Designing a nanobody against ribosomal RNA small subunit methyltransferase D

The target, from Alcanivoracaceae: MWRIWPSSVLVRRHHKSFRIRTVGTPVRRKSAVASRGPNRKGGATSKGQVRIIGGERRGHRLQFVDQGGDLRPSSDRMRETLFNWLQFELPGLRVLDLFAGSGVLGAEALSRGAQRAVLVEKKRERAADLKRQLLPLFDDRIEIHTADALQWAGQSALQFDLVFVDPPYDLGLAEPACAALEERGLLAAQAWIYVESRRHAEEPVVPSNWQLHREKSGGDIRARLFRREEI

The starting nanobody, numbered sequentially like the target: QVQLVETGGGLVQPGGSLKLSCAASGSISDFFFFGWYRQAPGKQRELVATMTEKYPGVSEDSVKGRFTISRDNAKNTVYLQMNSLKPEDTAVYYCNAWIRRGSLQDYWGQGTQVTVSS

Structure prediction before any mutation:
């Protein structure tokens, strides 16, 4: 059903607006990479922002509010690495951000030329904030679902070319999410799957037909990009 | 086909405790994931605790330190120990389990009501 997506969406990835700023605004050089890292305080409300690094929405900042410490945006450096790995593959892909959080992975993919993205976020207020911020940027190229990720994956009939699996680390959700993606038929024959986990913990097991294509560790995280092979 | 049946719900005062049970009709050693979920009136079903074959039980932030998931393979039962209960914990509690048997299959119980009220 959803495999018949509208194909008329024009994606202009290589158009760059060069803006020459006149002298007189000295705060332009505040480092965007110094935005908040992962929240580590349980039970506290915190606010932060994360930016889109590349593509047509480069420089746009996404605001987020984290309650309970489960929201942890990937660092600018790790996101840049991931999207450099995907730079020649990403245009035109159907994307799933299964644990959307701040929405930055799905938003970055769309900014860099993905055809469409589905973002799944369990917290209603966070999903509402994603809709408020991302629908004006991407219009009908983005769908945002308020749902539990495993429940959504277990019931979805959609297929995807690229999936981000970046769950909260402490709940053991990566393995069942990866199993659901494979066993419920959410993956195209040669899909890409990104899995993020703790660097020094036992790595989540993935389906055996997923071939490790790239990996990198940075700080407390391990990033792995897989290429699916159809059995 | 596996059936899951939740028991142990009921009415309890704030600060009280309950232990929920999820009894399976077959061996739970074949499951790779267990989750306890809850659904309050007018709200979406939300995850509260998980356990996998590789990872010990972990609770969501909203109930961390108060709820503990555990299992007894000999009794084919998964538990949710709920302590320091609050009125906002009032919900129907469901157990969910995922098994690899040919195709991927997940199972849900019918739910057990927990009411926290004076």
């Amino acid at each position: 059903m959803w495999r018949i997506w509208p194909s008329s969406v024009l994606v202009r990835r290589h158009h760059k607006s060069f803006r020459i700023r006149t002298v007189g605004t000295p705060v332009r050089r505040k480092s965007a990479v110094a935005s908040r890292g992962p929240n580590r305080k349980g039970g506290a409300t915190s606010k932060g922002q994360v930016r889109i690094i590349g593509g047509e929405r480069r420089g746009h900042r996404l605001q987020f509010v984290d309650q309970g410490g489960d929201l942890r945006p990937s660092s600018d450096r790790m996101r840049e690495t991931l999207f450099n790995w995907l730079q020649f593959e990403l245009p035109g892909l159907r994307v799933l951000d299964l644990f959307a959080g701040s929405g930055v992975l799905g938003a970055e993919a769309l900014s860099r030329g993905a055809q469409r993205a589905v973002l799944v976020e369990k917290k209603r207020e966070r999903a509402a904030d994603l809709k408020r911020q991302l629908l004006p940027l991407f219009d009908d190229r983005i769908e945002i679902h308020t749902a539990d990720a495993l429940q959504w994956a277990g019931q979805s009939a959609l297929q995807f070319d690229l999936v981000f699996v970046d769950p909260p680390y402490d709940l053991g959700l990566a393995e069942p999410a990866c199993a659901a993606l494979e066993e419920r038929g959410l993956l195209a024959a040669q899909a890409w799957i990104y899995v993020e986990s703790r660097r020094h913990a036992e790595e989540p097991v993935v389906p055996s037909n997923w071939q490790l294509h790239r990996e990198k560790s940075g700080g407390d995280i391990r990033a792995r990009l897989f290429r699916r092979e159809e059995i | 086909q596996v059936q899951l049946v939740e028991t142990g719900g009921g009415l309890v005062q704030p600060g009280g405790s309950l232990k929920l049970s999820c009894a399976a009709s077959g061996s739970i050693s074949d499951f790779f994931f267990f989750g306890w979920y809850r659904q309050a009136p007018g709200k979406q079903r939300e995850l509260v605790a998980t356990m996998t074959e590789k990872y010990p039980g972990v609770s969501e932030d909203s109930v961390k330190g108060r709820f503990t998931i555990s299992r007894d393979n000999a009794k084919n039962t998964v538990y949710l120990q709920m302590n320091s209960l609050k009125p906002e914990d009032t919900a129907v509690y469901y157990c969910n389990a995922w098994i690899r048997r040919g195709s991927l299959q997940d199972y849900w119980g019918q739910g057990t009501q927990v009411t926290v009220s004076s």

All structures and binding outcomes here are computed predictions, with no affinity measurements behind them.

Problem: Does alanine in place of the binder's Val58 make the predicted association with the target less stable?

Solution: No, it becomes far more stable, and this mutant becomes the template, the design on which further substitutions are made. Both side chains rest against target Leu171 from CDR2. Elsewhere, binder Leu104 gains a backbone hydrogen bond with target Glu183, so the smaller residue may let the nanobody settle more closely.

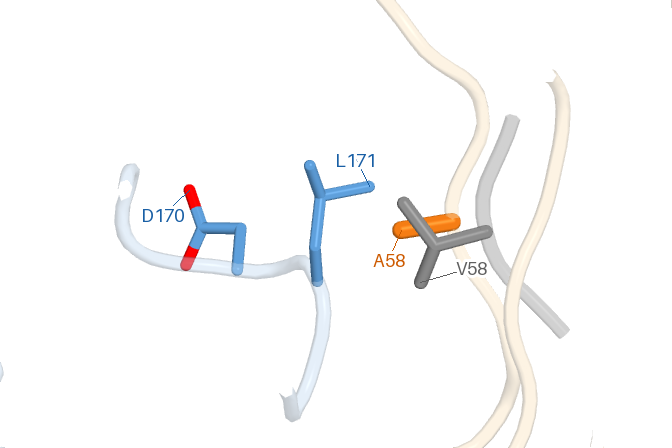
Alanine in place of Val58 near target Asp170 and Leu171, with the old side chain gray, the new one orange and target residues blue. These views use one predicted model apiece and draw its polar contacts as dashes; the description keeps to bonds found in a majority of the models.

Problem: True or false: with leucine in place of binder Tyr55, predicted binding falls below the template's.

Solution: False; it is about the same, and the template stands. In CDR2, tyrosine lies against target Gly172 and hydrogen-bonds to the backbone of Glu202. Leucine trades both for nonpolar contact with target Leu171, apparently an even exchange.

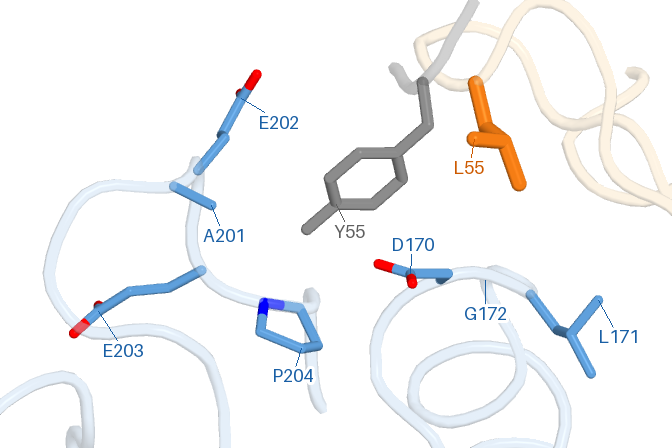
Leucine in place of Tyr55, with target Leu171, Gly172 and Glu202.

Problem: In the model, does tyrosine in place of binder Trp98 tighten or loosen the complex?

Solution: It loosens the complex and is dropped. Tryptophan in CDR3 covers target Leu150 and Ala180, whereas tyrosine only grazes Leu150 and Pro176. This nonpolar patch seems to need the broader double ring.

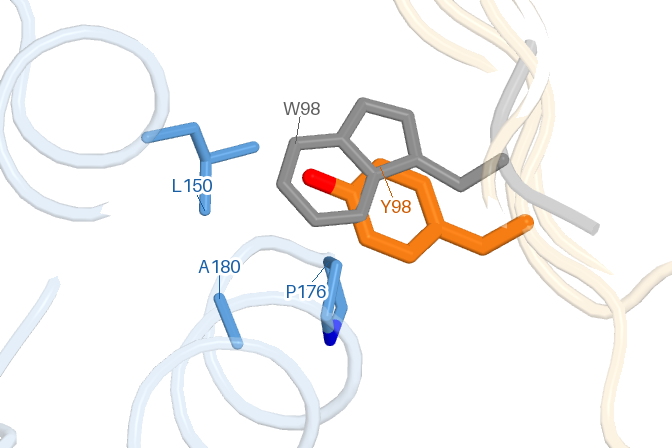
Tyrosine in place of Trp98, with target Leu150, Pro176 and Ala180.

Problem: Is valine in place of binder Thr52 predicted to be beneficial, detrimental or neutral?

Solution: Detrimental, so threonine stays. The two similarly shaped side chains both meet target Gly172, and the contacts leave the loss unexplained. The hydroxyl may suit this CDR2 position better than a methyl group.

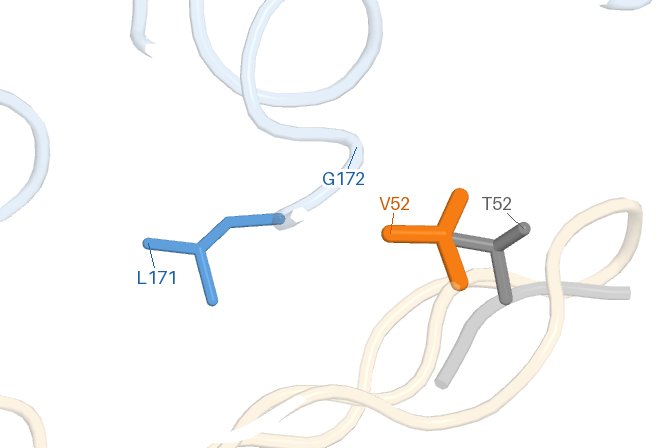
Valine in place of Thr52, with target Leu171 and Gly172.

Problem: Does isoleucine in place of binder Phe32 destabilize the modelled association?

Solution: No, it becomes much more stable, making this mutant the template. Phenylalanine in CDR1 presses on target Pro176 and Ala179, which isoleucine merely brushes. Binder Thr52 moves from target Gly172 to Pro176, binder Lys54 gains packing on target Glu175, and binder Tyr55 meets target Asp170 while losing its hydrogen bond to Glu202. Binder Leu104 also leaves target Ala180. Removing the ring plausibly lets CDR2 find a better fit.

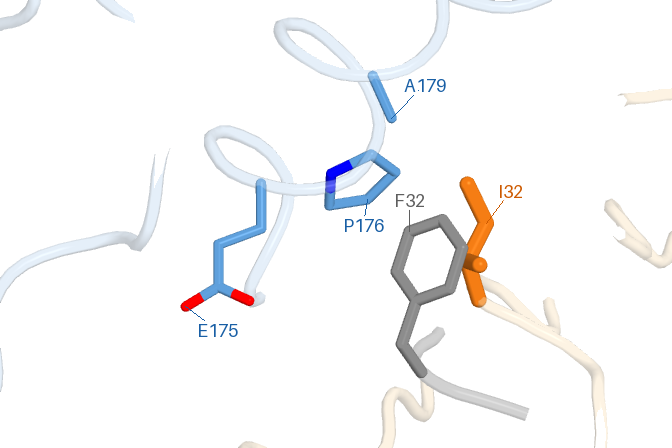
Isoleucine in place of Phe32, with target Glu175, Pro176 and Ala179.

Problem: True or false: with aspartate in place of Thr50, glutamate in place of Trp98 and isoleucine in place of Leu104, the binder is expected to bind less well than the template.

Solution: True, by a wide margin, and the mutant is discarded. The model cannot place it with confidence. In the template, Thr50 hydrogen-bonds to the backbone of target Leu171, Trp98 spans target Leu150, Gly154, Ala180 and Arg184, and Leu104 meets target Ala179 and Glu183. Burying new negative charges is probably costly, though no single substitution can be blamed.

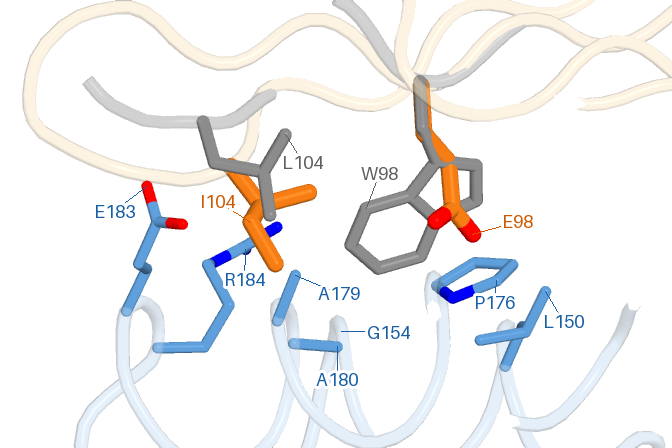
Glutamate in place of Trp98 and isoleucine in place of Leu104, laid onto the template's pose near target Leu150, Ala179, Ala180 and Glu183.

Problem: Do arginine in place of Lys54, lysine in place of Tyr55 and asparagine in place of Ser103 in the binder tighten or loosen the computed complex?

Solution: They tighten it, and all three enter the template. Arginine keeps lysine's salt bridges to target Glu175 and Glu202 and its hydrogen bond to the Glu203 backbone, and also reaches Val205. Lys55 stays against target Asp170 and Leu171 but leaves Gly172. Position 103 makes no lasting contact either way, while binder Gln44 gains a hydrogen bond to the backbone of target Lys122. Extra positive charge may suit this acidic region, but the credit cannot be divided.

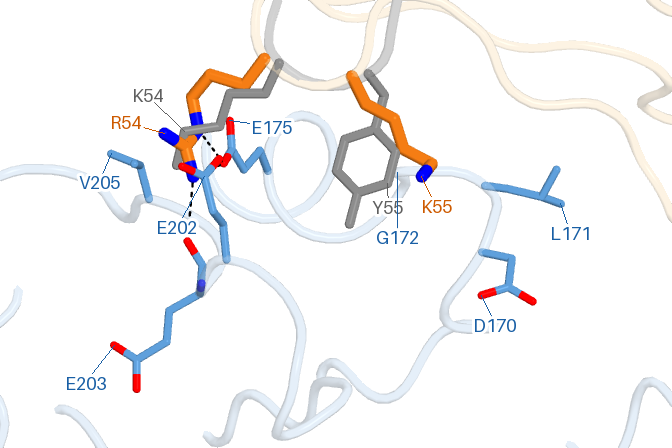
Arginine in place of Lys54 and lysine in place of Tyr55, with target Asp170, Glu175, Glu202 and Val205.

Problem: Choose a predicted label for isoleucine in place of Phe33, methionine in place of Arg100 and tryptophan in place of Asp106 in the binder: beneficial, detrimental or neutral.

Solution: Strongly detrimental, so none is kept. Ile33 retains target Leu150 and Pro176 but misses Leu173. In CDR3, the salt bridges from Arg100 to target Glu183 and from Asp106 to target Arg184 give way to simple packing. Losing these charge pairs may contribute, and new salt bridges from binder Glu60 and Lys64 evidently do not compensate.

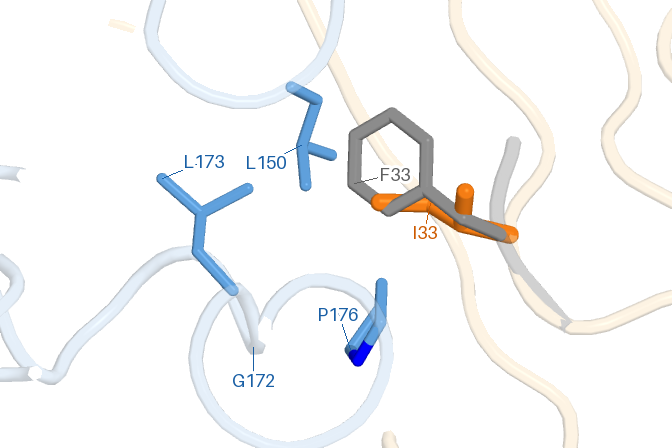
Isoleucine in place of Phe33, with target Leu150, Leu173 and Pro176.

Problem: Does tryptophan in place of binder Phe33 make the computed association less stable?

Solution: Yes, so phenylalanine remains. Tryptophan keeps target Leu150, Leu173 and Pro176 and even adds a hydrogen bond to the Leu171 backbone. However, binder Thr52, Arg54 and Lys55 each lose a packing contact, suggesting that the bulkier CDR1 ring nudges CDR2 away.

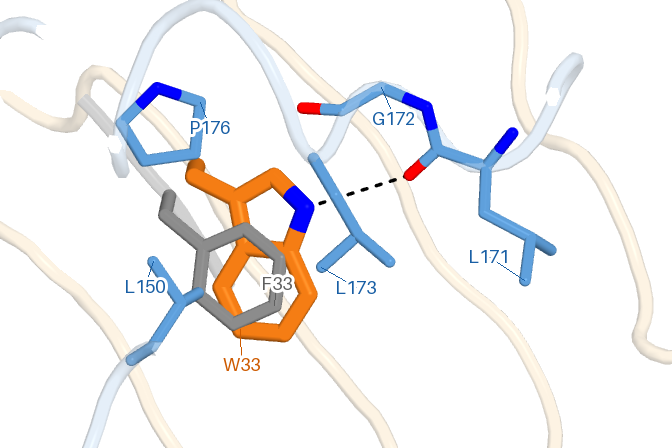
Tryptophan in place of Phe33, with target Leu150, Leu171, Leu173 and Pro176.

Problem: True or false: with phenylalanine in place of binder Leu104, expected binding is weaker than the template's.

Solution: True, and leucine is retained. The ring adds target Ala180 and Arg184 to leucine's partners, Ala179 and Glu183. But binder Trp98 loses Ala180, binder Arg100 loses its salt bridge to Glu183, and binder Lys55 leaves target Leu171. The larger side chain seems to crowd its CDR3 neighbours along this helix.

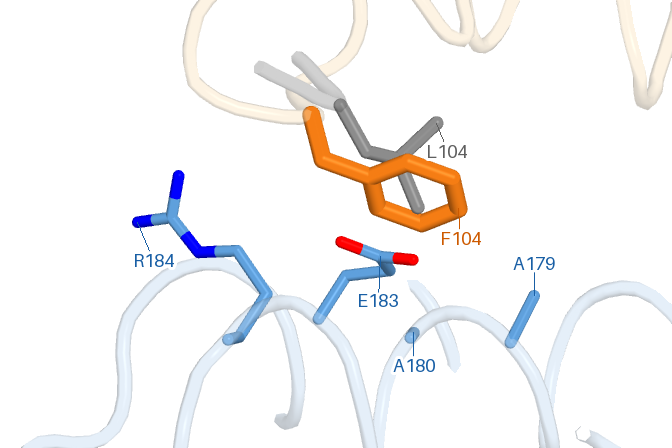
Phenylalanine in place of Leu104, with target Ala179, Ala180, Glu183 and Arg184.

Problem: In the model, does aspartate in place of binder Ser59 tighten or loosen the complex?

Solution: Neither; it is essentially unchanged, and the template stays. Both residues only skim target Leu171, so this CDR2 position is probably peripheral enough to tolerate a charge.

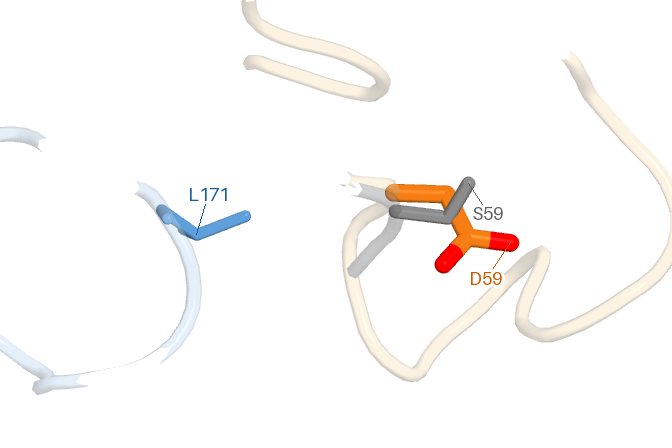
Aspartate in place of Ser59, with target Leu171.

Problem: Are glycine in place of Ile32, tyrosine in place of Thr50 and isoleucine in place of Trp98 in the binder predicted to be beneficial, detrimental or neutral?

Solution: Detrimental, and they are set aside. The nanobody docks differently, with these positions leaving the target's Leu150, Leu171 and Pro176 region. Gly32 hardly reaches target Leu135 and Pro136, Tyr50 meets target Lys131 and Leu135, and Ile98 meets target Arg132 and Pro136. Reshaping three contact residues together presumably spoils the original fit.

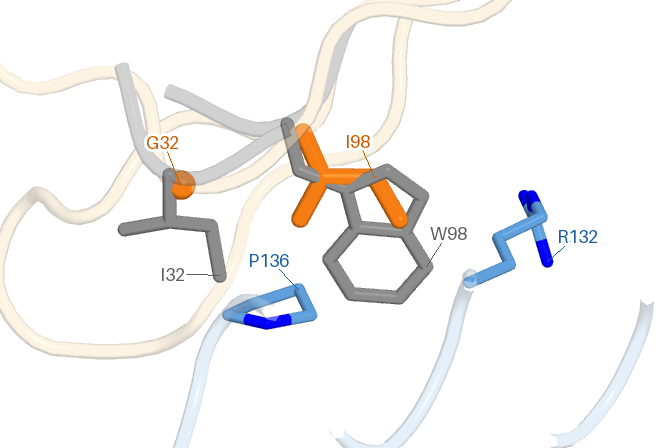
Isoleucine in place of Trp98 and glycine in place of Ile32 near target Arg132 and Pro136, with the template laid onto the mutant's pose.

Problem: Do asparagine in place of Arg54, glycine in place of Arg100 and glutamate in place of Leu104 in the binder make the predicted association less stable?

Solution: Yes, far less; no reliable docking emerges, and the template is kept. Both arginines, which pair with target glutamates, are gone, and an acid occupies the position that faces target Glu183. Lost attraction and new repulsion are plausible causes, but cannot be separated here.

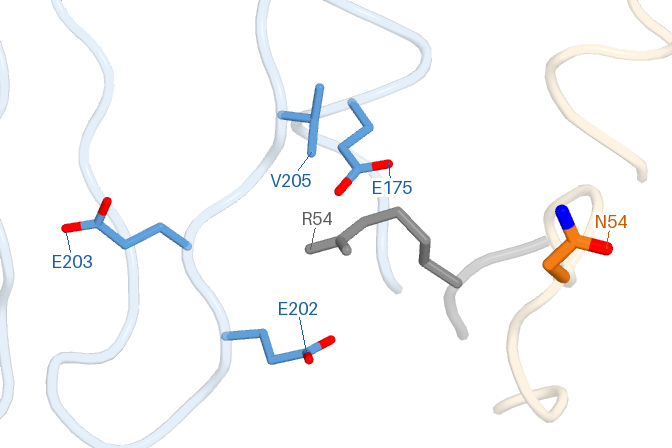
Asparagine in place of Arg54, laid onto the template's pose near target Glu175, Glu202, Glu203 and Val205.

Problem: True or false: with methionine in place of binder Phe33, modelled binding no longer matches the template's.

Solution: False; it is about equal, and the template holds. Methionine keeps target Leu150 and Pro176 but not Leu173. Among other shifts, binder Ile32 gains target Ala179, binder Leu47 gains target Leu171, and binder Asp106 loses its salt bridge. Neither an aromatic ring at position 33 nor its reach to Leu173 appears essential.

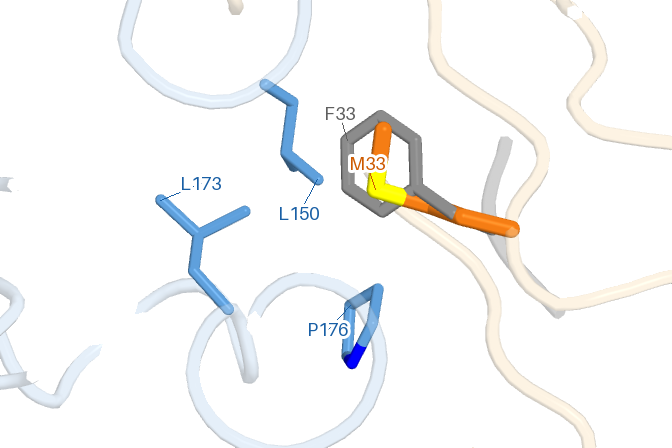
Methionine in place of Phe33, with target Leu150, Leu173 and Pro176.

Problem: Does threonine in place of binder Arg54 tighten or loosen the predicted complex?

Solution: Neither, so arginine stays. Threonine touches and hydrogen-bonds to target Glu175, giving up both salt bridges and the contacts with target Glu202, Glu203 and Val205. Arginine's network may be worth less than it looks, as solvent-exposed charge pairs often are.

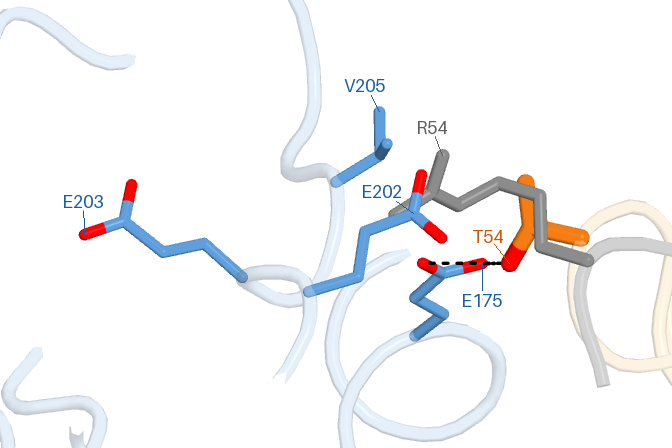
Threonine in place of Arg54, with target Glu175, Glu202, Glu203 and Val205.

The best design overall, predicted to bind far better than the start, carries Ile32, Arg54, Lys55, Ala58 and Asn103: QVQLVETGGGLVQPGGSLKLSCAASGSISDFIFFGWYRQAPGKQRELVATMTERKPGASEDSVKGRFTISRDNAKNTVYLQMNSLKPEDTAVYYCNAWIRRGNLQDYWGQGTQVTVSS

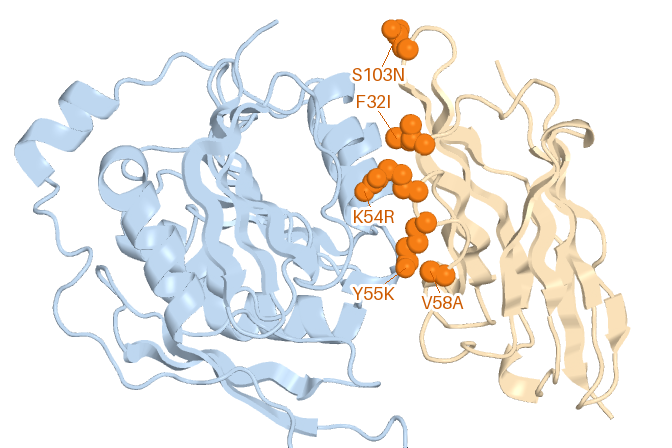
The final complex, with the target pale blue, the binder pale orange and side chains that differ from the start as orange spheres.

The predictions favor a binder that covers the target's nonpolar Leu150, Leu173, Pro176, Ala179 and Ala180 with carefully sized side chains: tryptophan at 98, phenylalanine or methionine at 33, isoleucine at 32 and leucine at 104. Around target Leu171 and Pro176, they favor a small alanine at binder position 58 and threonine at 52, with Thr50 supplying a hydrogen bond to the target backbone.

At the charged rim, the favored design pairs binder Arg100 with target Glu183 and binder Asp106 with target Arg184, although neither is tested alone. Binder position 54 accepts arginine or threonine opposite target Glu175, and positions 55 and 59 tolerate some variation. The predictions argue against enlarging 33 or 104, shrinking 98 and, less certainly, putting acids at 50, 98 or 104. A side chain that gains contacts can still cost its neighbours more than it adds.